# Side-chain chemistry of a minibinder against a Pseudovibrio DUF1353 protein

A largely hydrophobic surface poses a double problem for a binder, which must match the shape of the nonpolar side chains while accommodating the polar groups among them. The site on the DUF1353 domain-containing protein from Pseudovibrio was of this kind: mostly helical, with aromatic and aliphatic residues alongside arginine and histidine.

Target sequence: MIMSSFTEPLDIRVLQREKNGAGMYQLLCAFSYHLGSKRGTRYVRVPMGFTTDLASVPRLFRWLISPGGLHAKAAVVHDYLYERGVIFGPDGEEKPTRRHADDIFLEAMEVLQVPYVRRHVMYAAVRVFGGPLFD

Starting minibinder, 83 residues: HDIEDLLLQAIRRIKELIERRKRASSSSSSSSSSSDDDSKRRFKRELLEIKNDVVEKAEQAGFSERTLEEIVDVFVRILASVT

Backbone model:
Amino acid sequence: MIMSSFTEPLDIRVLQREKNGAGMYQLLCAFSYHLGSKRGTRYVRVPMGFTTDLASVPRLFRWLISPGGLHAKAAVVHDYLYERGVIFGPDGEEKPTRRHADDIFLEAMEVLQVPYVRRHVMYAAVRVFGGPLFD
Amino acid sequence: HDIEDLLLQAIRRIKELIERRKRASSSSSSSSSSSDDDSKRRFKRELLEIKNDVVEKAEQAGFSERTLEEIVDVFVRILASVT
């Protein structure tokens, strides 16, 4: 059984901040998220320099993902997977489905100890709103 | 399983509410502050109705007081983000 975990701290630069939390953020350091698995190692590596407005998370719920917030790493992973990210697995790179990216988001929030109701609200939000945003 | 379905349905209702508000805003493009305030007030009222329904159903399903408080807290924050 492989336990899910994050590797490095979240270190970001705020490039632009708007009212209502619509900002642009850039990673100053890469970090990895290792998926829980019974079947070998899978992980997501978010590269240094990745720039995001966290648009994969609906505006009504962005209060959970402010840069100093508990949940921010999970939101960065989710946005990365929605835009262009892959999962590194035993057979090489895997392109996630939207459902898989959303499931990873939920798992990551649990690792970050996001309260039960809040993480399930966030999951529901991306399930309901995320379709048009997934590449 | 019960709470996940309840929250999913609540979020679908919020999405439908947002889409209805967008359509109403488009069709009444001759803007007035009074009309905007009424629309915002109606949106908030409908969000509160969704919250009350979710809390009632969660209570009927036997979820703990702490879980109910978390649901309320989430909706309070959603309402604040609308302003």

All structures and binding outcomes described here were computed, with no affinity measurements behind them. The starting binder met the target through its first and third helices. Each mutant was made from, and compared with, the running best, which was initially this starting design.

## I18Y

The I18Y mutant and the starting design were predicted to bind about equally. Ile18, in the binder's first helix, had rested against target Phe129, whereas tyrosine found no lasting partner. That contact apparently mattered little in this background, and isoleucine was kept.

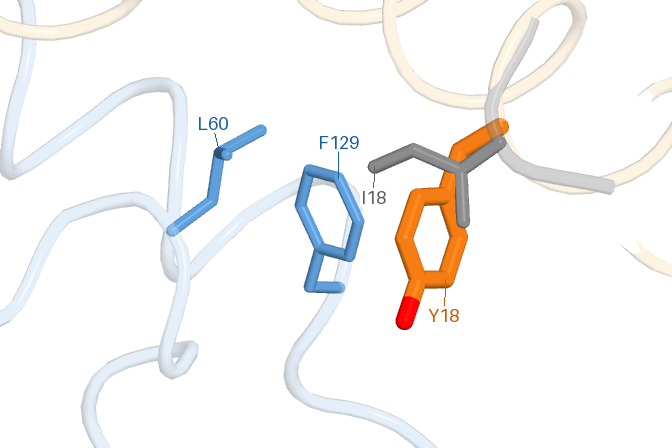
I18Y beside target Leu60 and Phe129, with the old side chain in gray, the new one in orange and target residues in blue. The close-ups each come from a single predicted structure, whose polar contacts are dashed; some don't hold up in repeat predictions, and the text doesn't count them.

## T83N

T83N gave a likely better binder, according to the prediction. Thr83, in the binder's C-terminal loop, had made no steady contact, while asparagine grazed target Arg59. An amide can accept a hydrogen bond from arginine, which may have helped, although so light a contact is only a partial explanation. This mutant became the running best.

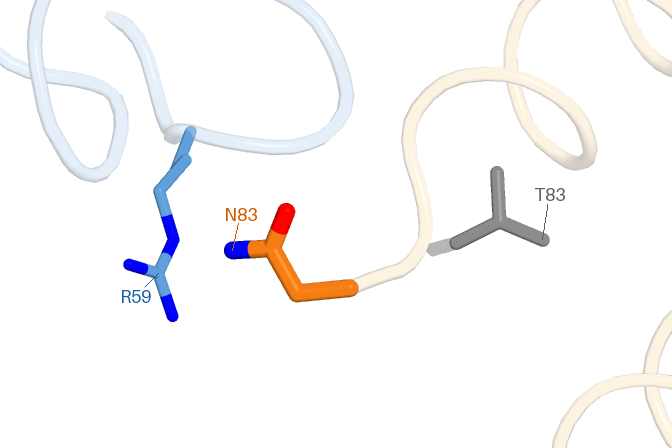
T83N beside target Arg59.

## L8F

Following L8F, the binder was expected to hold the target about as tightly as the running best. Leu8, in the first helix, had touched target Ala124, and phenylalanine also reached Arg127 and Val128. The wider coverage brought no evident benefit, and leucine stayed.

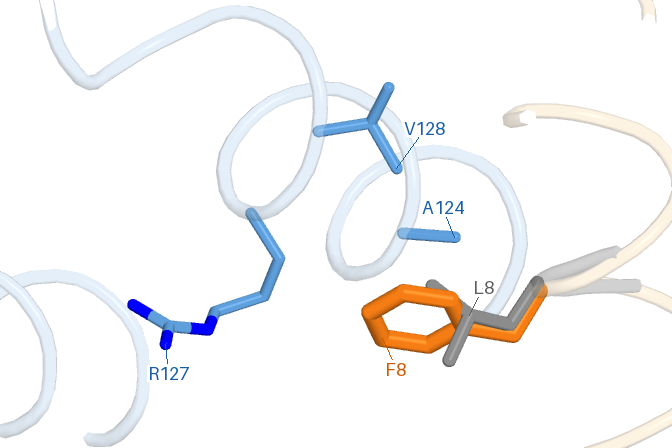
L8F with target Ala124, Arg127 and Val128.

## I3L+E4L+E16G

Set against the running best, I3L+E4L+E16G had much the same computed binding. Among these first-helix positions, Leu3 preserved the contact with target Tyr116, and position 16 stayed off the interface. Binder Glu4 had hydrogen-bonded to target Tyr116 and lain against His120, whereas Leu4 met Tyr123. A nonpolar contact may have compensated for a polar one, but none of the substitutions was retained.

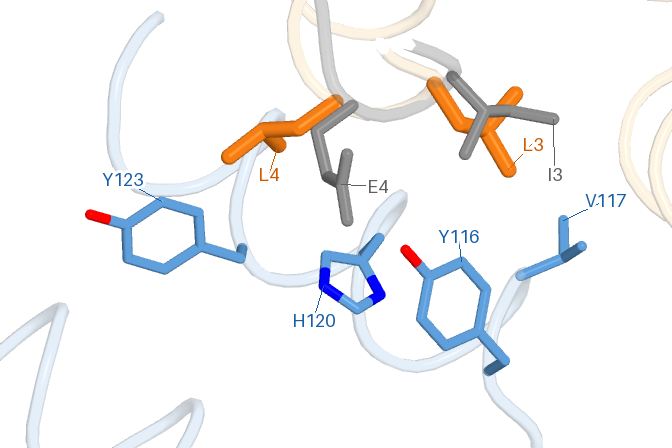
E4L and I3L with target Tyr116, Val117, His120 and Tyr123.

## H1N+I3L+I11V

H1N+I3L+I11V produced a binder predicted to be better than the running best. At the N-terminus, Asn1 formed a hydrogen bond to target Tyr116 that histidine had not offered, and Leu3 stayed against the same ring. The smaller Val11, in the first helix, kept isoleucine's contacts with target Phe61, Ala124, Val128 and Phe129.

Elsewhere, binder Leu7 shifted from target His120 to Val117, and binder Ser81 gained a backbone hydrogen bond to target Arg59 and a contact with Leu60. This suggested a modest reseating of the binder, which could not be assigned to any one substitution. All three were carried forward.

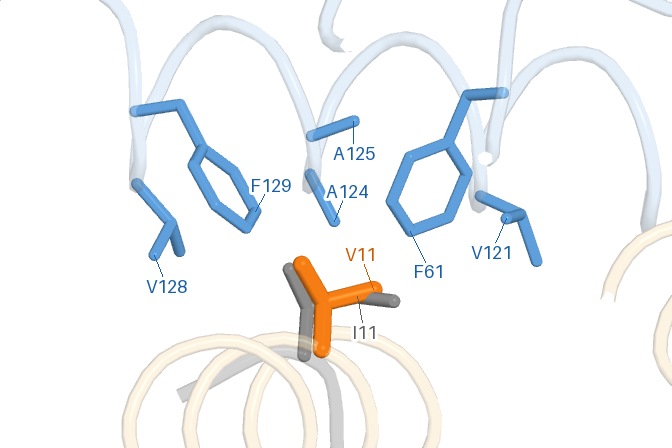
I11V among target Phe61, Val121, Ala124, Ala125, Val128 and Phe129.

## E4F+V74Y+R77I

After E4F+V74Y+R77I, the binder was expected to bind far less tightly. Phe4 lay against target His120, Tyr123 and Ala124 but lacked glutamate's hydrogen bonds to Tyr116 and His120. In the third helix, Tyr74 exchanged valine's contact with target Arg118 for one with Phe61, while Ile77 remained against target Trp63.

Binder Glu70 also lost its hydrogen bond to target Val117, binder Asp73 its salt bridge to Arg118, and binder Ile78 its contact with Leu60. The bulky tyrosine may have displaced the third helix, although its effect was not isolated. The mutant was set aside.

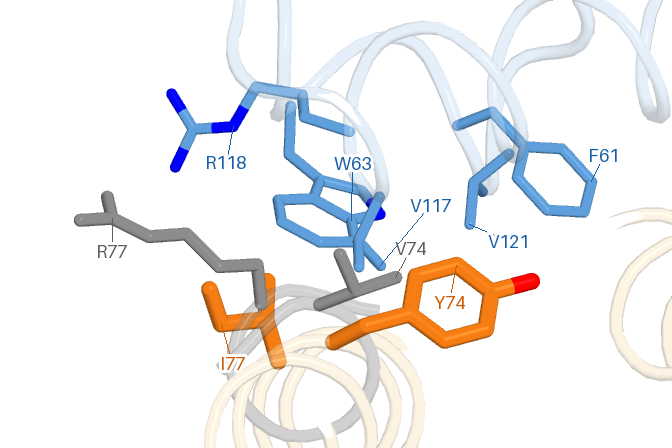
V74Y and R77I with target Phe61, Trp63, Val117, Arg118 and Val121.

## L7A+I18T+S81M

Compared with the running best, L7A+I18T+S81M was predicted to bind more weakly. Binder Leu7 had covered target Val117 and Val121, but alanine only brushed His120 and Ala124. Binder Ile18 had met target Leu60 and Phe129, but threonine scarcely reached Leu60. Met81, in the third helix, added target Trp63 to serine's contacts, while binder Asn1 and Glu4 lost their hydrogen bonds to Tyr116. The losses along the first helix plausibly outweighed any gain.

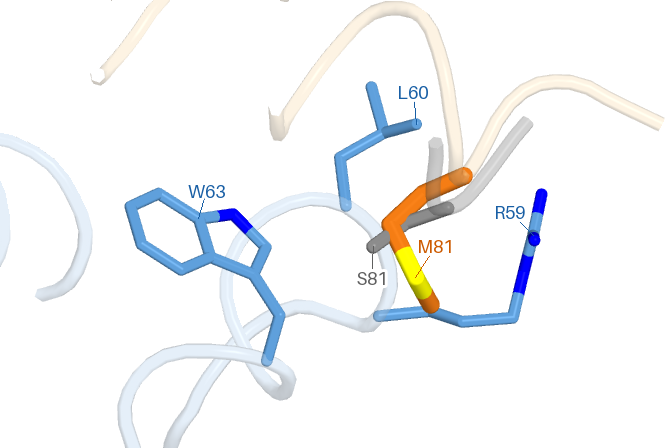
S81M with target Arg59, Leu60 and Trp63.

## E70M

E70M was computed to be a poorer binder than the running best. Glu70, in the third helix, had hydrogen-bonded to the backbone of target Val117. Methionine touched target Pro115 and Val117 without replacing that bond, and contacts made by binder Glu4, Leu7 and Ser81 also lapsed. A backbone amide is probably better served by a carboxylate than by a thioether.

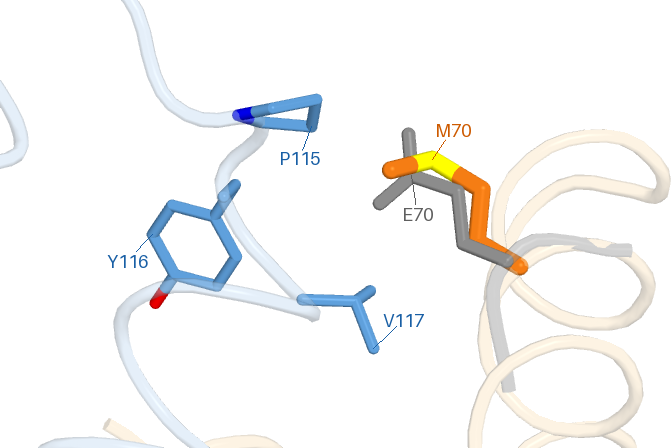
E70M beside target Pro115, Tyr116 and Val117.

## L8F in the Val11 background

With L8F introduced into the newer running best, predicted binding was again about unchanged. Phenylalanine once more added target Arg127 and Val128 to leucine's contact with Ala124. The position seemed to have room for a ring without needing one, and Leu8 remained.

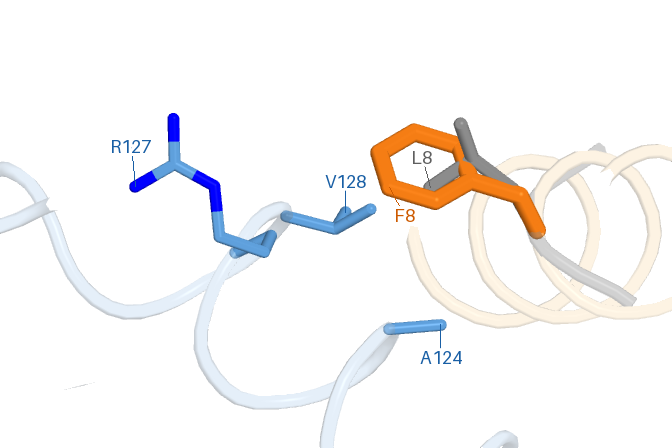
L8F against target Ala124, Arg127 and Val128.

## E70L

The E70L mutant had weaker modelled binding than the running best. Leucine still touched target Val117 but could not hydrogen-bond to its backbone. Binder Leu7, Val74 and Ser81 also parted from target Val117, Arg118 and Leu60, respectively. Together with E70M, this implied that nonpolar contact alone was insufficient at position 70.

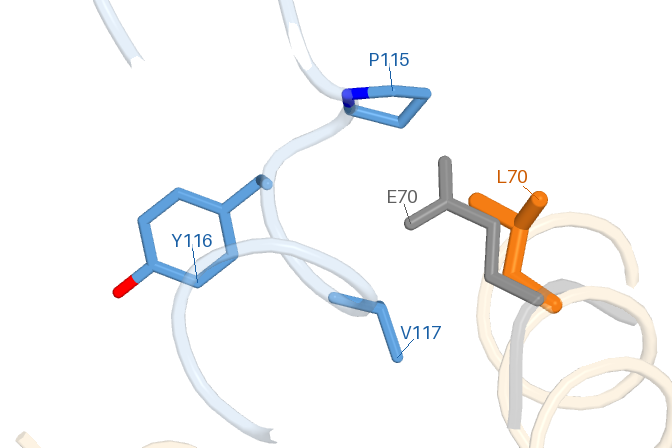
E70L beside target Pro115, Tyr116 and Val117.

## V11L+I18F+R77K

V11L+I18F+R77K yielded a binder predicted to be far poorer. Leu11 gained target Ala125 but lost Phe129, and Phe18 likewise lost Phe129 while keeping Leu60. Lys77, like arginine, lay against target Trp63 and near Arg118. Binder Glu4 also lost its hydrogen bond to target Tyr116. Enlarging the inward-facing side chains may have unseated the first helix, though their separate effects were unresolved.

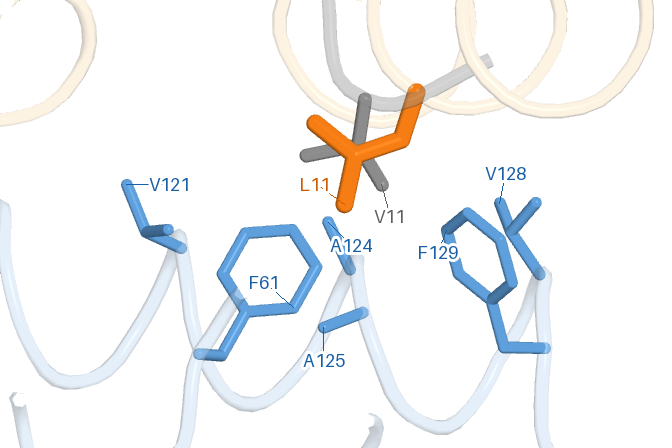
V11L among target Phe61, Val121, Ala124, Ala125, Val128 and Phe129.

## I18Y in the Val11 background

Following I18Y, the binder was now expected to bind far less tightly. Ile18 had contacted both Leu60 and Phe129 of the target, and the mutant could not be placed reliably, so its contacts were unknown. The same substitution had been neutral in the starting design, where Ile18 met only Phe129. A closer fit in the running best may have left less room for tyrosine.

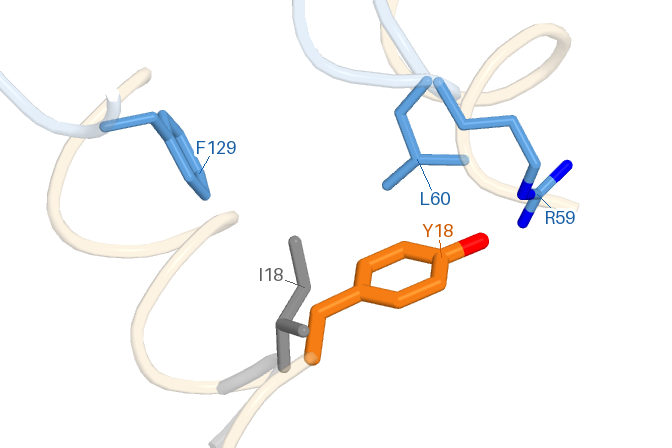
I18Y laid onto the earlier design's pose, with target Arg59, Leu60 and Phe129.

## R77Q

R77Q and the running best were predicted to bind alike. Glutamine kept the contact with target Trp63 and removed a positive charge near target Arg118, but binder Asp73 lost its salt bridge to that arginine. The two electrostatic changes may have cancelled, and Arg77 was kept.

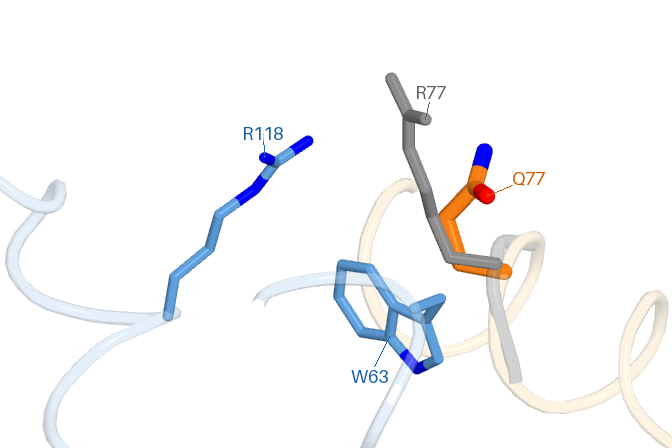
R77Q with target Trp63 and Arg118.

## R77E

R77E was also computed to be on par with the running best. Glu77 replaced the like-charge pairing with a salt bridge to target Arg118 and touched Leu64 as well as Trp63. However, binder Asp73 lost its own bridge, and binder Ser81 traded its earlier contacts for a hydrogen bond to the backbone of target Leu60. The charge reversal apparently just relocated interactions, and it was not adopted.

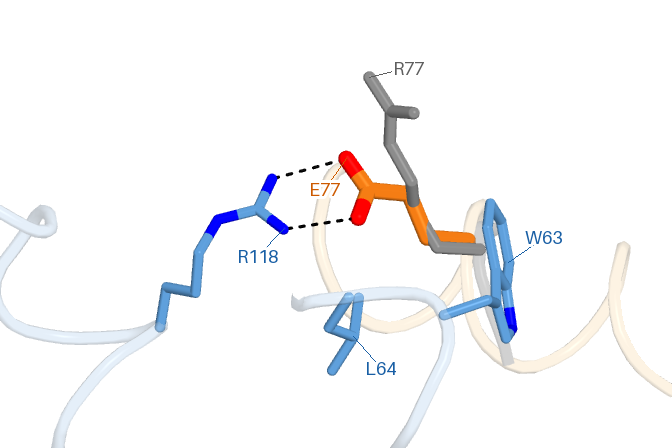
R77E with target Trp63, Leu64 and Arg118.

## F43W

After F43W, the binder was expected to hold the target less tightly. Phe43 had reached target Leu60 from the second helix, whereas tryptophan made no persistent contact. Binder Ser81 also lost its hold on target Arg59 and Leu60, suggesting that the larger indole disturbed this end of the interface.

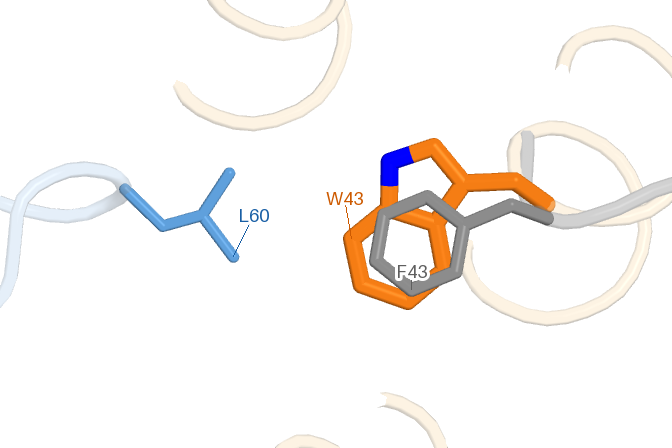
F43W near target Leu60.

## L3A+E4H+L8M

Relative to the running best, L3A+E4H+L8M had weaker predicted binding. Ala3 still touched target Tyr116, and Met8 extended from target Ala124 to Tyr123 and Arg127. His4 kept a hydrogen bond to target His120 and met Tyr123, but neither it nor binder Asn1 bonded to Tyr116. Binder Ile78 also lost target Leu60 and Trp63. Either set of losses could have contributed, and no substitution could be singled out.

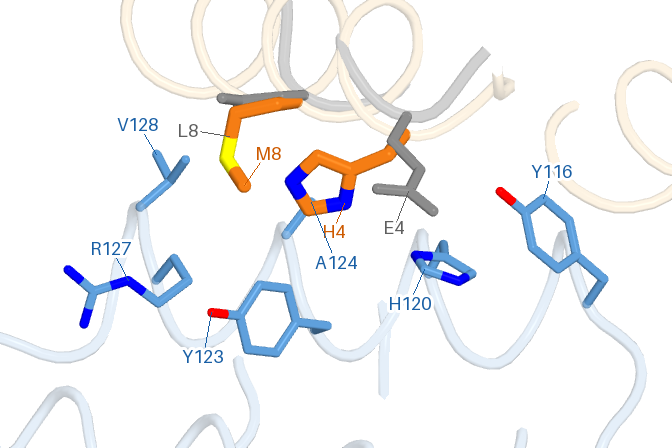
E4H and L8M with target Tyr116, His120, Tyr123, Ala124, Arg127 and Val128.

## I78S

I78S made a far poorer binder in the prediction. Ile78, in the third helix, had nestled against target Leu60, Phe61 and Trp63, and with serine no dependable binding arrangement emerged. A small hydroxyl-bearing side chain would leave this hydrophobic cluster poorly covered, which probably accounted for the large loss.

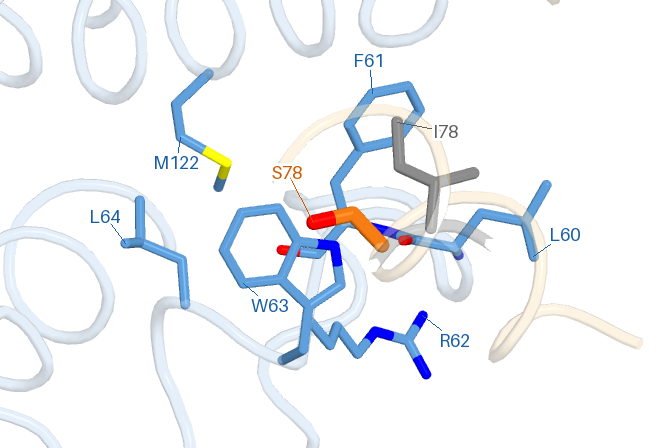
I78S laid onto the earlier design's pose, with target Leu60, Phe61, Arg62, Trp63, Leu64 and Met122.

## L3I+I14R+R77K

Following L3I+I14R+R77K, binding was expected to be much weaker, and the binder's position on the target became uncertain. Beforehand, binder Leu3, Ile14 and Arg77 had contacted target Tyr116, Phe61 and Trp63, respectively. I14R, which put a charge where the first helix had met a hydrophobic ring, was the likeliest cause because the other substitutions were conservative, but it was not tested alone.

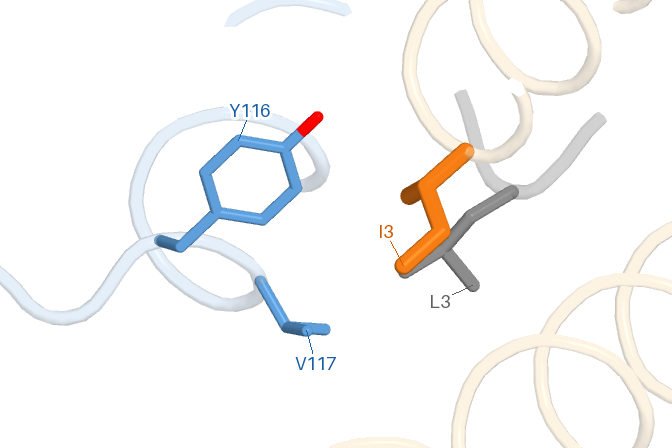
L3I beside target Tyr116 and Val117.

## L7M

The L7M mutant was predicted to bind more weakly than the running best. Methionine kept leucine's contact with target Val121 but moved from Val117 to His120. Binder Leu3 gained target Val117 and binder Glu4 gained Tyr123, while Asn1 and Glu4 lost their hydrogen bonds to target Tyr116. The mutant containing L7A had shown the same rearrangement, suggesting that leucine's shape helped position the start of the first helix.

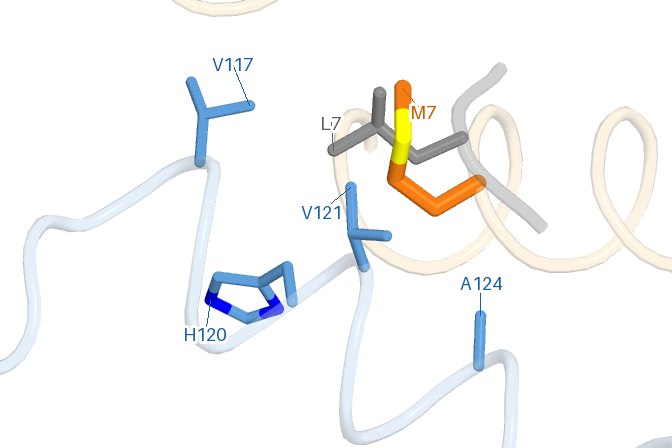
L7M with target Val117, His120, Val121 and Ala124.

## H1N+I3L+I11V+T83N

The best design overall combined T83N with H1N+I3L+I11V. It was predicted to bind far better than the starting design, through a confidently modelled interface in which binder Asn83 hydrogen-bonded to target Arg59.

Final sequence: NDLEDLLLQAVRRIKELIERRKRASSSSSSSSSSSDDDSKRRFKRELLEIKNDVVEKAEQAGFSERTLEEIVDVFVRILASVN

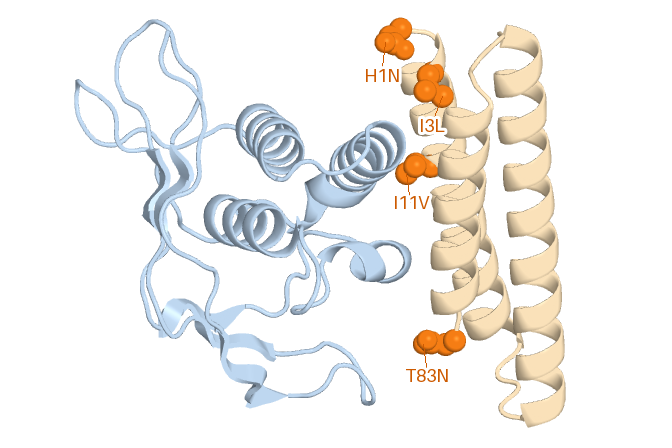
The whole final complex, with the target in pale blue, the binder in pale orange and side chains that differ from the start as orange spheres.

## What the target asks of a binder

The predictions favored a closely fitted hydrophobic core. Binder Ile78 covered target Leu60, Phe61 and Trp63; binder Ile18 and Phe43 converged on Leu60; and binder Leu7 lay across Val117 and Val121. Single substitutions supported each of these choices. Evidence for binder Val11 and Ile14, both against target Phe61, came only from combined substitutions, but also pointed to compact aliphatic side chains.

Around this core, the predictions favored hydrogen-bonding groups: binder Glu70 at the backbone of target Val117, Asn83 at target Arg59 and, less certainly, Asn1 and Glu4 at target Tyr116. Binder Lys15 and Asp73 made polar contacts with target Val128 and Arg118 but were never varied. Binder position 8 accepted phenylalanine, and position 77 glutamine or glutamate, without predicted gain.

The predictions argued against a small polar residue at binder position 78, nonpolar replacements at 70, methionine at 7, tryptophan at 43 and, in the final background, tyrosine at 18. More tentatively, they disfavored charge at 14 and extra bulk at 11 or 74.